# Reading a nanobody interface, one candidate at a time

The target is a DUF982 domain-containing protein from Hyphomicrobiales, possibly a single domain of it: MRPVSVLVGLGVPVDITSVLDAYQLLNDWPVHSRDISHSIALNACKGVLTGEIETETARGLFMAFAKKHDLLAPETIPVLRHRHGGGSLRAQ

The starting nanobody is: EVQLVESGGGLVQAGGSLRLSCAASGFTFSRGASGWYRQAPGKQRVVVASIFLKDAIYYSNSVKGRFTISRDNAKNTVYLQMNSLKPEDTAVYYCAKSTSVVAGDNESDWQYWGQGTQVTVSS

Co-folded model of the target and the binder:
């Protein structure tokens, strides 16, 4: 699976590099925060693990879940070294 | 039943080192989040270090570079290696566990807590 970078916990970045990684995140997602985008992504990941759904399809649905829940790590502007003062985040 | 038991606390001189351990039973440490909190006398309990999905790690600014969190999933144990200890590190240290990957610095985000271990750093 092409990697997807997400923010977890206290804003810590993690790379989701497999459908299993995506499934584990979705399966551990708080119950009261599970909406339709969560259900769609979780079922797609299950379908890949059973051989019924293509990996790229599940990746796309996981990306949609992650975007809706503001989990996607911001695209990094190419920087010389270290820069956070006055930096901006892209709007989604 | 889920239980967390801390060990490794004690008295140490400034500049010294201690290694705390948190042994768990009743669940797998590889799921959700694990962390260390501390409570100094008369203060609120605050986050020290946390470990999340795929070993992503957070450190508070006061301990970054001095403390190292790690885990051993085969032993269901989480560790806190504390180096270059200062008197301000004196506190009761608690381990905590959440089943959620979105656990933050709120105590309510953590469902399981140990009973704590005292760390005292003398001048």
């Amino acid at each position: 699976m092409r990697p997807v970078s997400v923010l977890v916990g206290l804003g810590v970045p993690v790379d989701i590099t497999s459908v299993l990684d995506a499934y584990q995140l979705l399966n551990d997602w708080p119950v009261h925060s599970r909406d339709i985008s969560h259900s769609i992504a979780l079922n797609a990941c299950k379908g890949v693990l059973t051989g019924e759904i293509e990996t790229e399809t599940a990746r796309g649905l996981f990306m949609a879940f992650a975007k809706k829940h503001d989990l996607l790590a911001p695209e990094t502007i190419p920087v010389l070294r270290h820069r956070h003062g006055g930096g901006s985040l892209r709007a989604q | 039943e889920v239980q967390l038991v801390e060990s490794g606390g004690g008295l140490v001189q400034a500049g010294g080192s201690l290694r705390l351990s948190c042994a768990a039973s009743g669940f797998t440490f590889s799921r959700g989040a694990s962390g260390w909190y501390r409570q100094a006398p008369g203060k609120q309990r605050v986050v020290v270090a946390s470990i999340f999905l795929k070993d992503a790690i957070y450190y508070s600014n006061s301990v970054k570079g001095r403390f190292t969190i790690s885990r051993d999933n085969a032993k269901n144990t989480v560790y806190l290696q504390m180096n270059s200890l200062k008197p301000e590190d004196t506190a009761v240290y608690y381990c905590a566990k959440s089943t959620s990957v979105v656990a933050g610095d709120n105590e309510s985000d953590w469902q399981y807590w140990g009973q704590g271990t005292q760390v005292t750093v003398s001048s």

The site combines target strand residues (Val8, Gly9, Val12 to Ile16), a helical face (Asp21, Gln24, Leu25, Asp28) and loop residues (Leu10, Thr17, Trp29, Pro30, Leu71). The nanobody's CDR2 loop spans strands and helix, CDR1 reaches target Asp28, and CDR3 meets target Gly9, Leu10, Trp29 and Pro30.

Each chain is numbered sequentially, and residues belong to the nanobody unless marked as the target's. All structures and binding effects here are computed, not measured in a laboratory. Each candidate is built on and compared with the template, the best design so far.

## 1. Tyr58Ala

What does Tyr58Ala do in CDR2?

Prediction: It is expected to hurt binding. Tyr58 rests against target Leu10, while the alanine candidate cannot be placed reliably. A methyl group probably covers too little of that hydrophobic side chain.

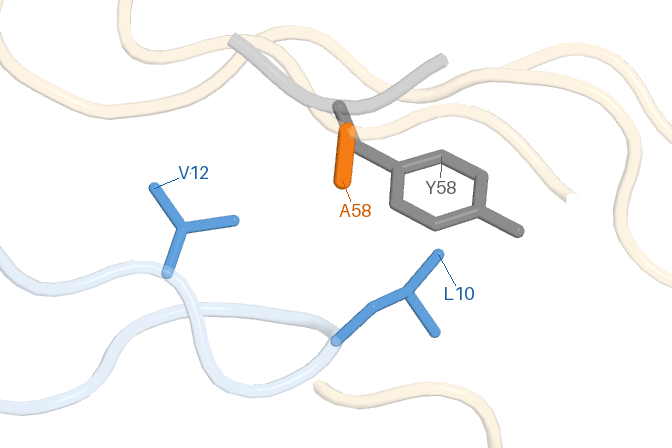
Tyr58Ala beside target Leu10 and Val12, with the old side chain gray, the new one orange and target residues blue. Only one of the repeated predictions is pictured each time, with dashes for its possible hydrogen bonds; a bond that most other predictions lack is treated as absent in the text.

## 2. Thr99Arg

Does adding a positive charge to CDR3 with Thr99Arg matter?

Prediction: Expected binding is about the same, so Thr99 stays. Both residues only graze target Asp28. Arginine could pair with that acid, but no salt bridge appears.

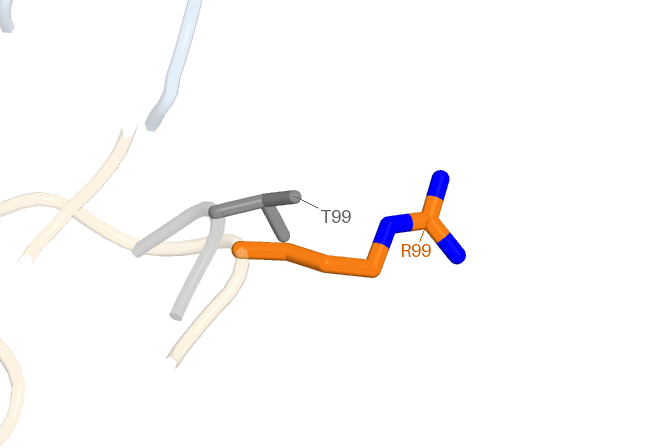
Thr99Arg, with no target residue close enough to draw.

## 3. Ser50Ile and Ala56Asp

How does CDR2 take Ser50Ile with Ala56Asp?

Prediction: This is a poorer predicted binder, with no dependable pose. Ser50 skims target Leu10, and Ala56 lies against target Val12. Added bulk or a charge beside valine could be responsible.

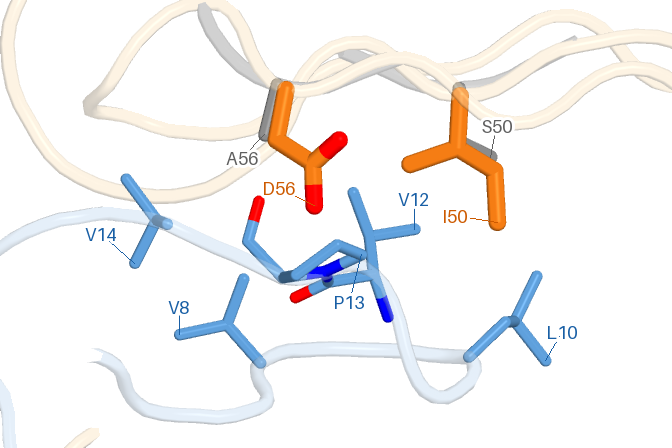
Ser50Ile and Ala56Asp laid onto the template's pose, near target Leu10, Val12 and Val14.

## 4. Arg31Tyr

What follows from Arg31Tyr in CDR1?

Prediction: The change is predicted to impair binding. Arg31 forms a salt bridge with target Asp28 on the helix. Neutral tyrosine cannot reproduce that pairing, which may explain the candidate's uncertain placement.

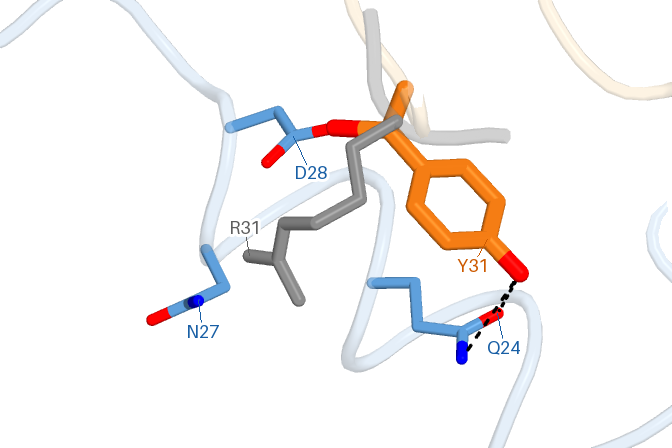
Arg31Tyr near target Gln24, Asn27 and Asp28.

## 5. Phe52Ile, Leu53Ile and Gly104Trp

What if Phe52Ile and Leu53Ile in CDR2 accompany Gly104Trp in CDR3?

Prediction: The candidate is inferior by the score, and its contacts are unresolved. In the template, Phe52 covers target Val8, Gly9, Leu10 and Val12, Leu53 meets target Leu25, and Gly104 brushes target Leu10. The isoleucines may fit poorly despite being hydrophobic, or tryptophan may crowd the loop.

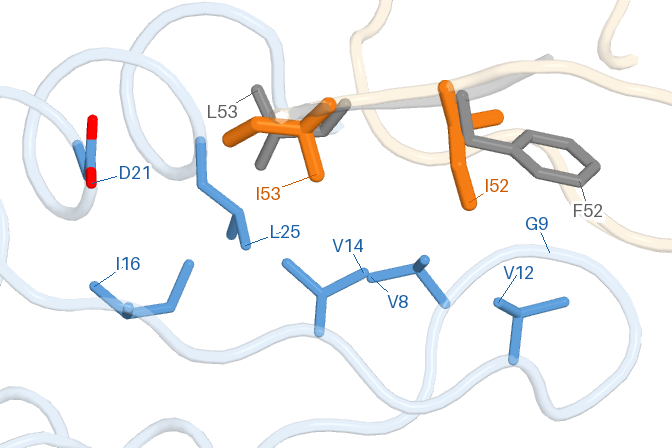
Phe52Ile and Leu53Ile near target Val8, Val12 and Leu25.

## 6. Lys54Thr and Ala56Phe

How do Lys54Thr and Ala56Phe fare in CDR2?

Prediction: Together they are expected to hurt, and no clear pose emerges. Lys54 lies along target Val14, forms a salt bridge with target Asp21, and hydrogen-bonds to target Thr17 and the target's Asp15 backbone. Threonine lacks that reach and charge, while phenylalanine may be too large beside target Val12.

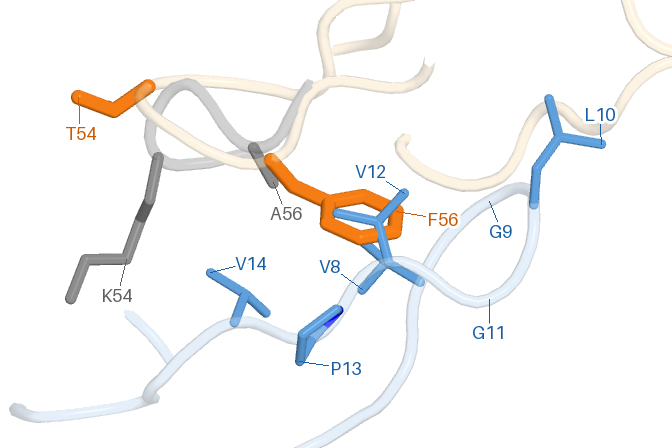
Lys54Thr and Ala56Phe laid onto the template's pose, near target Val12, Pro13 and Val14.

## 7. Phe52Met and Val102Leu

What comes of the hydrophobic exchanges Phe52Met and Val102Leu?

Prediction: They make a poorer predicted binder whose position is uncertain. Methionine replaces the flat ring over the target's Val8 to Val12 stretch, and leucine lengthens the CDR3 side chain against target Trp29 and Pro30. Shape probably matters at one or both positions.

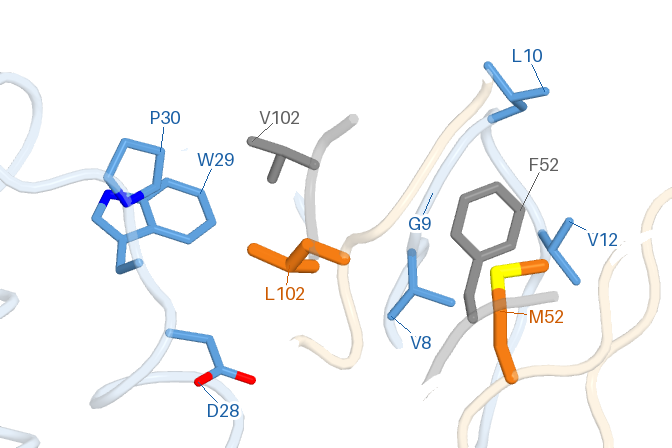
Phe52Met and Val102Leu near target Val8, Leu10, Trp29 and Pro30.

## 8. Ile57Thr

Does making CDR2 more polar with Ile57Thr have an effect?

Prediction: Computed binding is essentially level, and the template stays. Either residue only skirts target Val12, so position 57 seems peripheral. Neighbouring Ala56 loses its close contact with that valine at no evident cost.

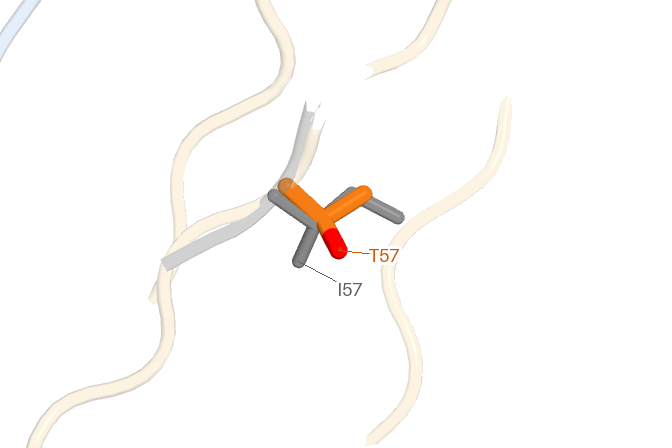
Ile57Thr, with no target residue near enough to show.

## 9. Leu53Phe and Lys54Ile

What happens when Leu53Phe is paired with Lys54Ile?

Prediction: The pair is predicted to impair binding and yields no trustworthy pose. A ring replaces the leucine against target Leu25, while isoleucine cannot supply lysine's hydrogen bonds or its salt bridge to target Asp21. That polar loss is a plausible cause, though not isolated here.

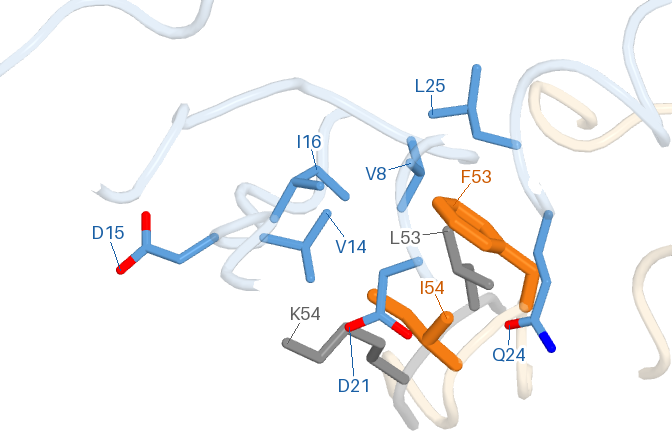
Leu53Phe and Lys54Ile near target Asp15, Asp21 and Leu25.

## 10. Leu53Phe, Tyr58Phe and Gly104Asp

And when Leu53Phe comes with Tyr58Phe and Gly104Asp?

Prediction: This is a better predicted binder and becomes the template. Phe53 keeps contact with target Leu25 and adds target Ile16, Asp21 and Gln24. Phe58, lacking the hydroxyl, meets target Val12 as well as Leu10. Asp104 only brushes target Gly9 and Leu10.

Elsewhere, Val102 trades target Pro30 for Val8, and Ala56 loosens from target Val12. Broader hydrophobic coverage may help, but no single change can take the credit.

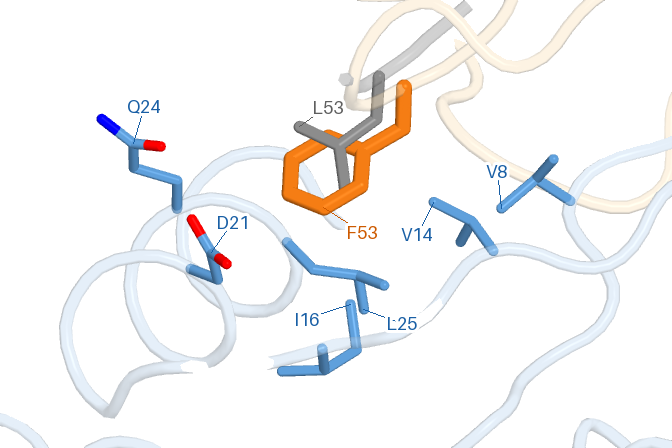
Leu53Phe among target Ile16, Asp21, Gln24 and Leu25.

## 11. Ile57Thr and Thr99Asp

How does this template respond to Ile57Thr with Thr99Asp?

Prediction: The result is inferior by the score. Thr57 still grazes target Val12, and Asp99 lightly meets target Pro30 and His32 besides Asp28. Although Asp104 settles against target Leu10, repulsion between Asp99 and target Asp28 may outweigh that contact.

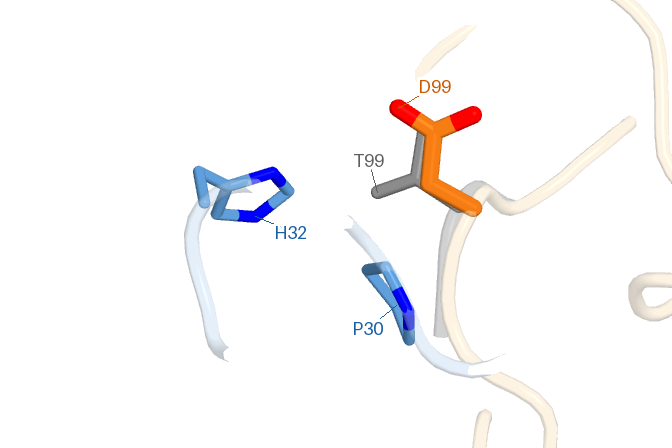
Thr99Asp near target Pro30 and His32, with the old binder laid onto the new pose.

## 12. Phe53Lys

What does Phe53Lys do opposite the target helix?

Prediction: It is expected to hurt greatly, leaving no credible pose. Phe53 sits against target Ile16, Asp21, Gln24 and Leu25. Despite the nearby acid, this patch is substantially hydrophobic, and burying a charge there is probably costly.

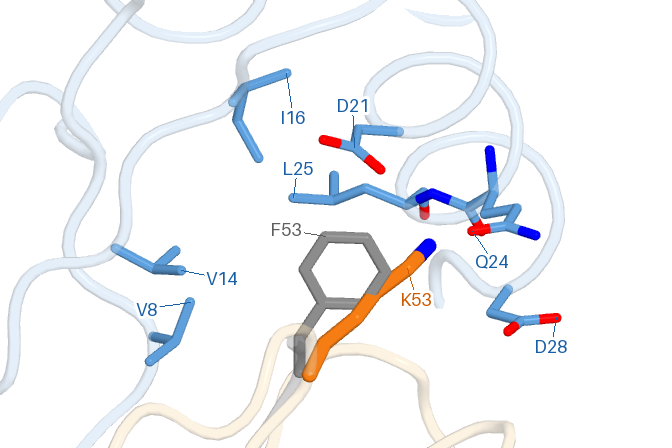
Phe53Lys laid onto the template's pose, near target Ile16, Asp21 and Leu25.

## 13. Val101Leu

What difference does one extra carbon make in Val101Leu?

Prediction: It gives a poorer predicted binder. Val101 in CDR3 nestles against target Leu25 and Asp28, whereas the leucine candidate has no settled placement. The space may suit only a compact side chain.

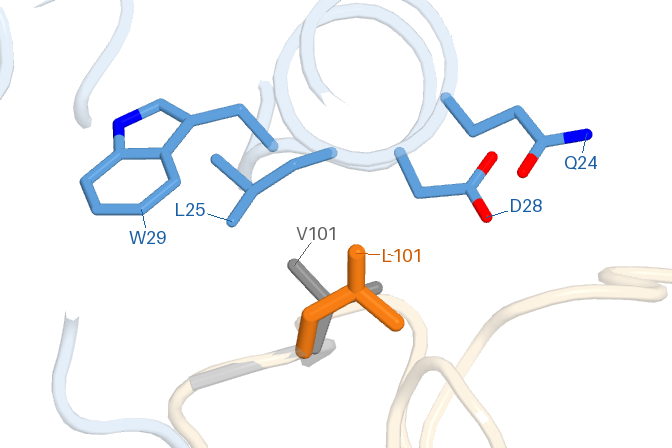
Val101Leu near target Leu25, Asp28 and Trp29.

## 14. Ala56Asp

How does Ala56Asp behave alone?

Prediction: It is predicted to impair binding severely, and the pose becomes uncertain. Ala56 makes only glancing contact with target Val8, Val12, Pro13 and Val14. These nonpolar neighbours offer a carboxylate little compensation for shedding water, which may explain why a light contact is so sensitive.

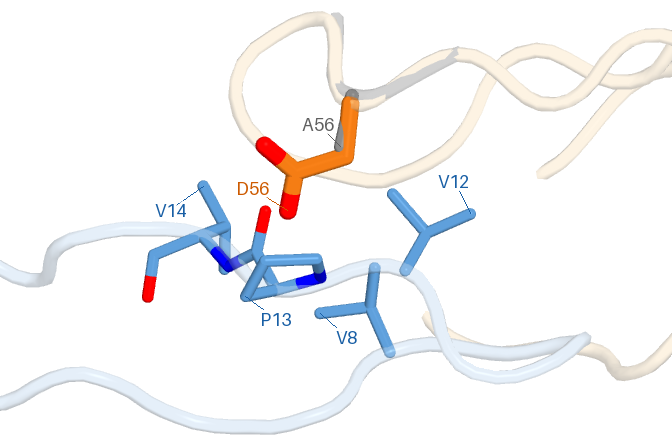
Ala56Asp laid onto the template's pose, near target Val8, Val12, Pro13 and Val14.

## 15. Arg31Leu, Phe52Trp and Phe53Leu

Where do Arg31Leu, Phe52Trp and Phe53Leu lead together?

Prediction: The candidate is far inferior by the score and cannot be positioned with confidence. It removes the charge paired with target Asp28, enlarges the ring over target Gly9 and Leu10, and shrinks the side chain against target Leu25. Their separate effects are unknown here.

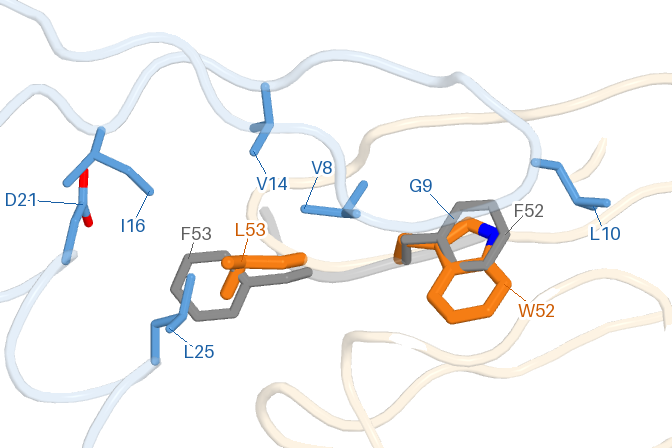
Phe52Trp and Phe53Leu laid onto the template's pose, near target Gly9, Leu10 and Leu25.

## 16. Ile57Thr and Val102Ile

What about Ile57Thr alongside Val102Ile?

Prediction: The pair is predicted to improve binding, and both enter the template. Thr57 remains at the edge of target Val12, and Ile102 meets target Val8, Trp29 and Leu71 just as valine does. These unchanged partners do not explain the gain. Since Ile57Thr alone is neutral on the starting design, fuller packing by Ile102 is a reasonable guess.

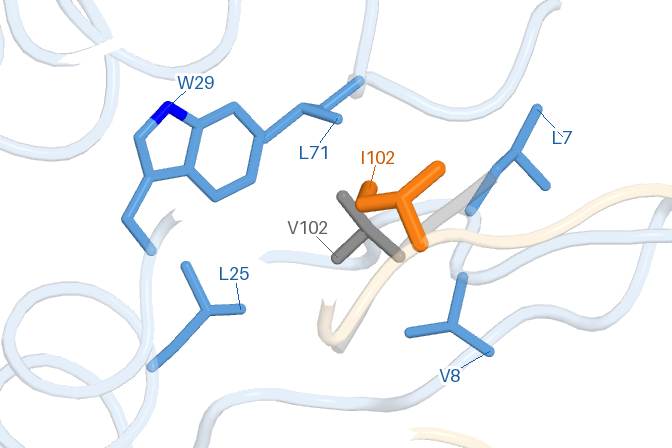
Val102Ile near target Val8, Trp29 and Leu71.

## 17. Lys54Ala

What is the effect of Lys54Ala by itself?

Prediction: This is a much poorer predicted binder, without a reliable pose. Alanine cannot stretch along target Val14, hydrogen-bond to the target's Asp15 backbone or pair with target Asp21. Lysine probably suits this spot because it combines a hydrocarbon stem with a charged tip.

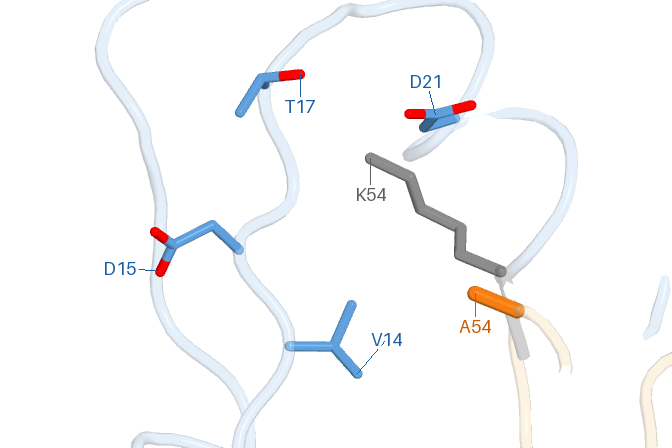
Lys54Ala near target Val14, Asp15, Thr17 and Asp21.

## 18. Phe53Leu

How does Phe53Leu fare on its own?

Prediction: It is expected to help, and the template adopts it. Leucine keeps target Gln24 and Leu25 as partners and exchanges target Ile16 for Val14. Gly32 gains a backbone hydrogen bond to target Asp28, while Val101 gains contact with target Val8 and a backbone hydrogen bond with target Gly9. Hydrogen bonds from Ala103 to target Val8 and from Asp104 to target Leu10 disappear.

The smaller side chain may let the loops seat differently. This also cautions against crediting Phe53 for candidate 10.

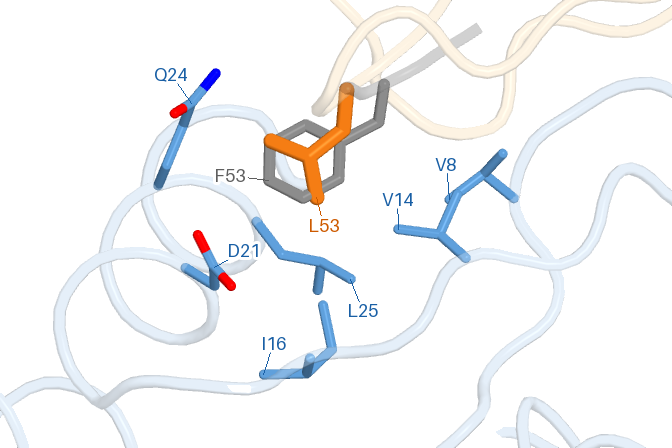
Phe53Leu among target Val14, Ile16, Gln24 and Leu25.

## 19. Ser100Gly and Val101Thr

What do Ser100Gly and Val101Thr do to CDR3?

Prediction: They are expected to hurt badly, and the contacts become indeterminate. Ser100 only skims target Asp28 and Pro30. Val101 fits against target Val8, Asp28 and Trp29, sharing backbone hydrogen bonds with target Gly9 and Asp28. Threonine may bury an unpaired hydroxyl, or glycine may loosen the loop.

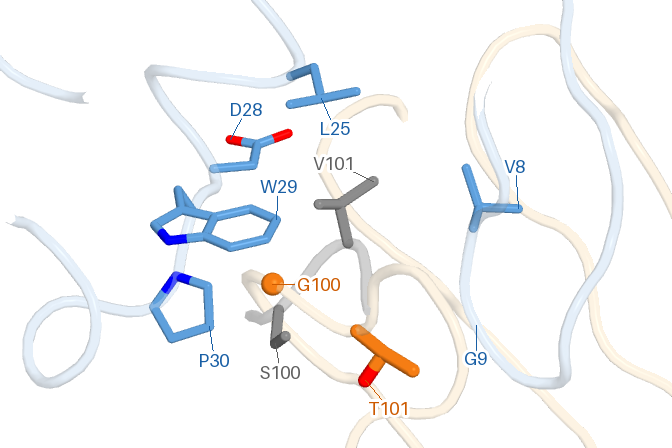
Ser100Gly and Val101Thr near target Val8, Gly9, Asp28 and Trp29.

## The final design and what the target wants

Candidate 18 is the best overall: EVQLVESGGGLVQAGGSLRLSCAASGFTFSRGASGWYRQAPGKQRVVVASIFLKDATFYSNSVKGRFTISRDNAKNTVYLQMNSLKPEDTAVYYCAKSTSVIADDNESDWQYWGQGTQVTVSS

It differs from the start by Ile57Thr, Tyr58Phe, Val102Ile and Gly104Asp. It is a far better predicted binder, although its modelled interface is only moderately confident.

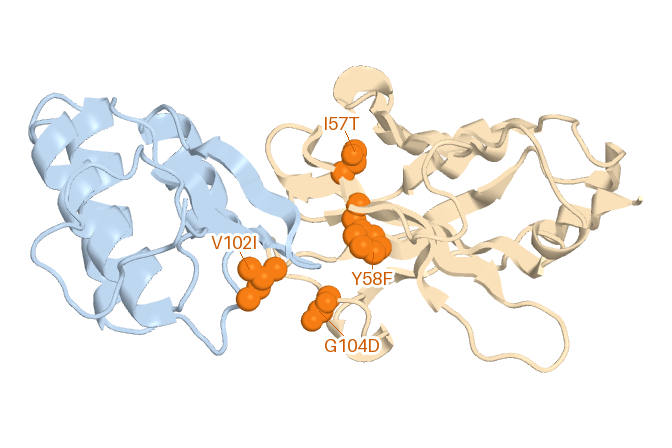
The final complex, with the target pale blue, the binder pale orange and side chains that differ from the start as orange spheres.

The predictions favor closely fitted hydrophobic side chains: Phe52 and Phe58 around target Leu10 and Val12, Leu53 between target Val14 and the helix, and Val101 and Ile102 against target Val8 and Trp29. Asp105 also leans on target Leu10.

They also favor the long, positive Lys54 facing target Asp21, with backbone hydrogen bonds from Gly32 and Val101 completing the interface. Arginine fares better than tyrosine at position 31, although in the final model it rests against target Gln24 without its earlier salt bridge.

The changes they most clearly disfavor are lysine at 53, alanine at 54, aspartate at 56 and, less strongly, leucine at 101. Replacements for Phe52 fare poorly too, but appear only alongside other changes. Position 57 accepts threonine, and position 99 tolerates arginine, while an acid there looks risky.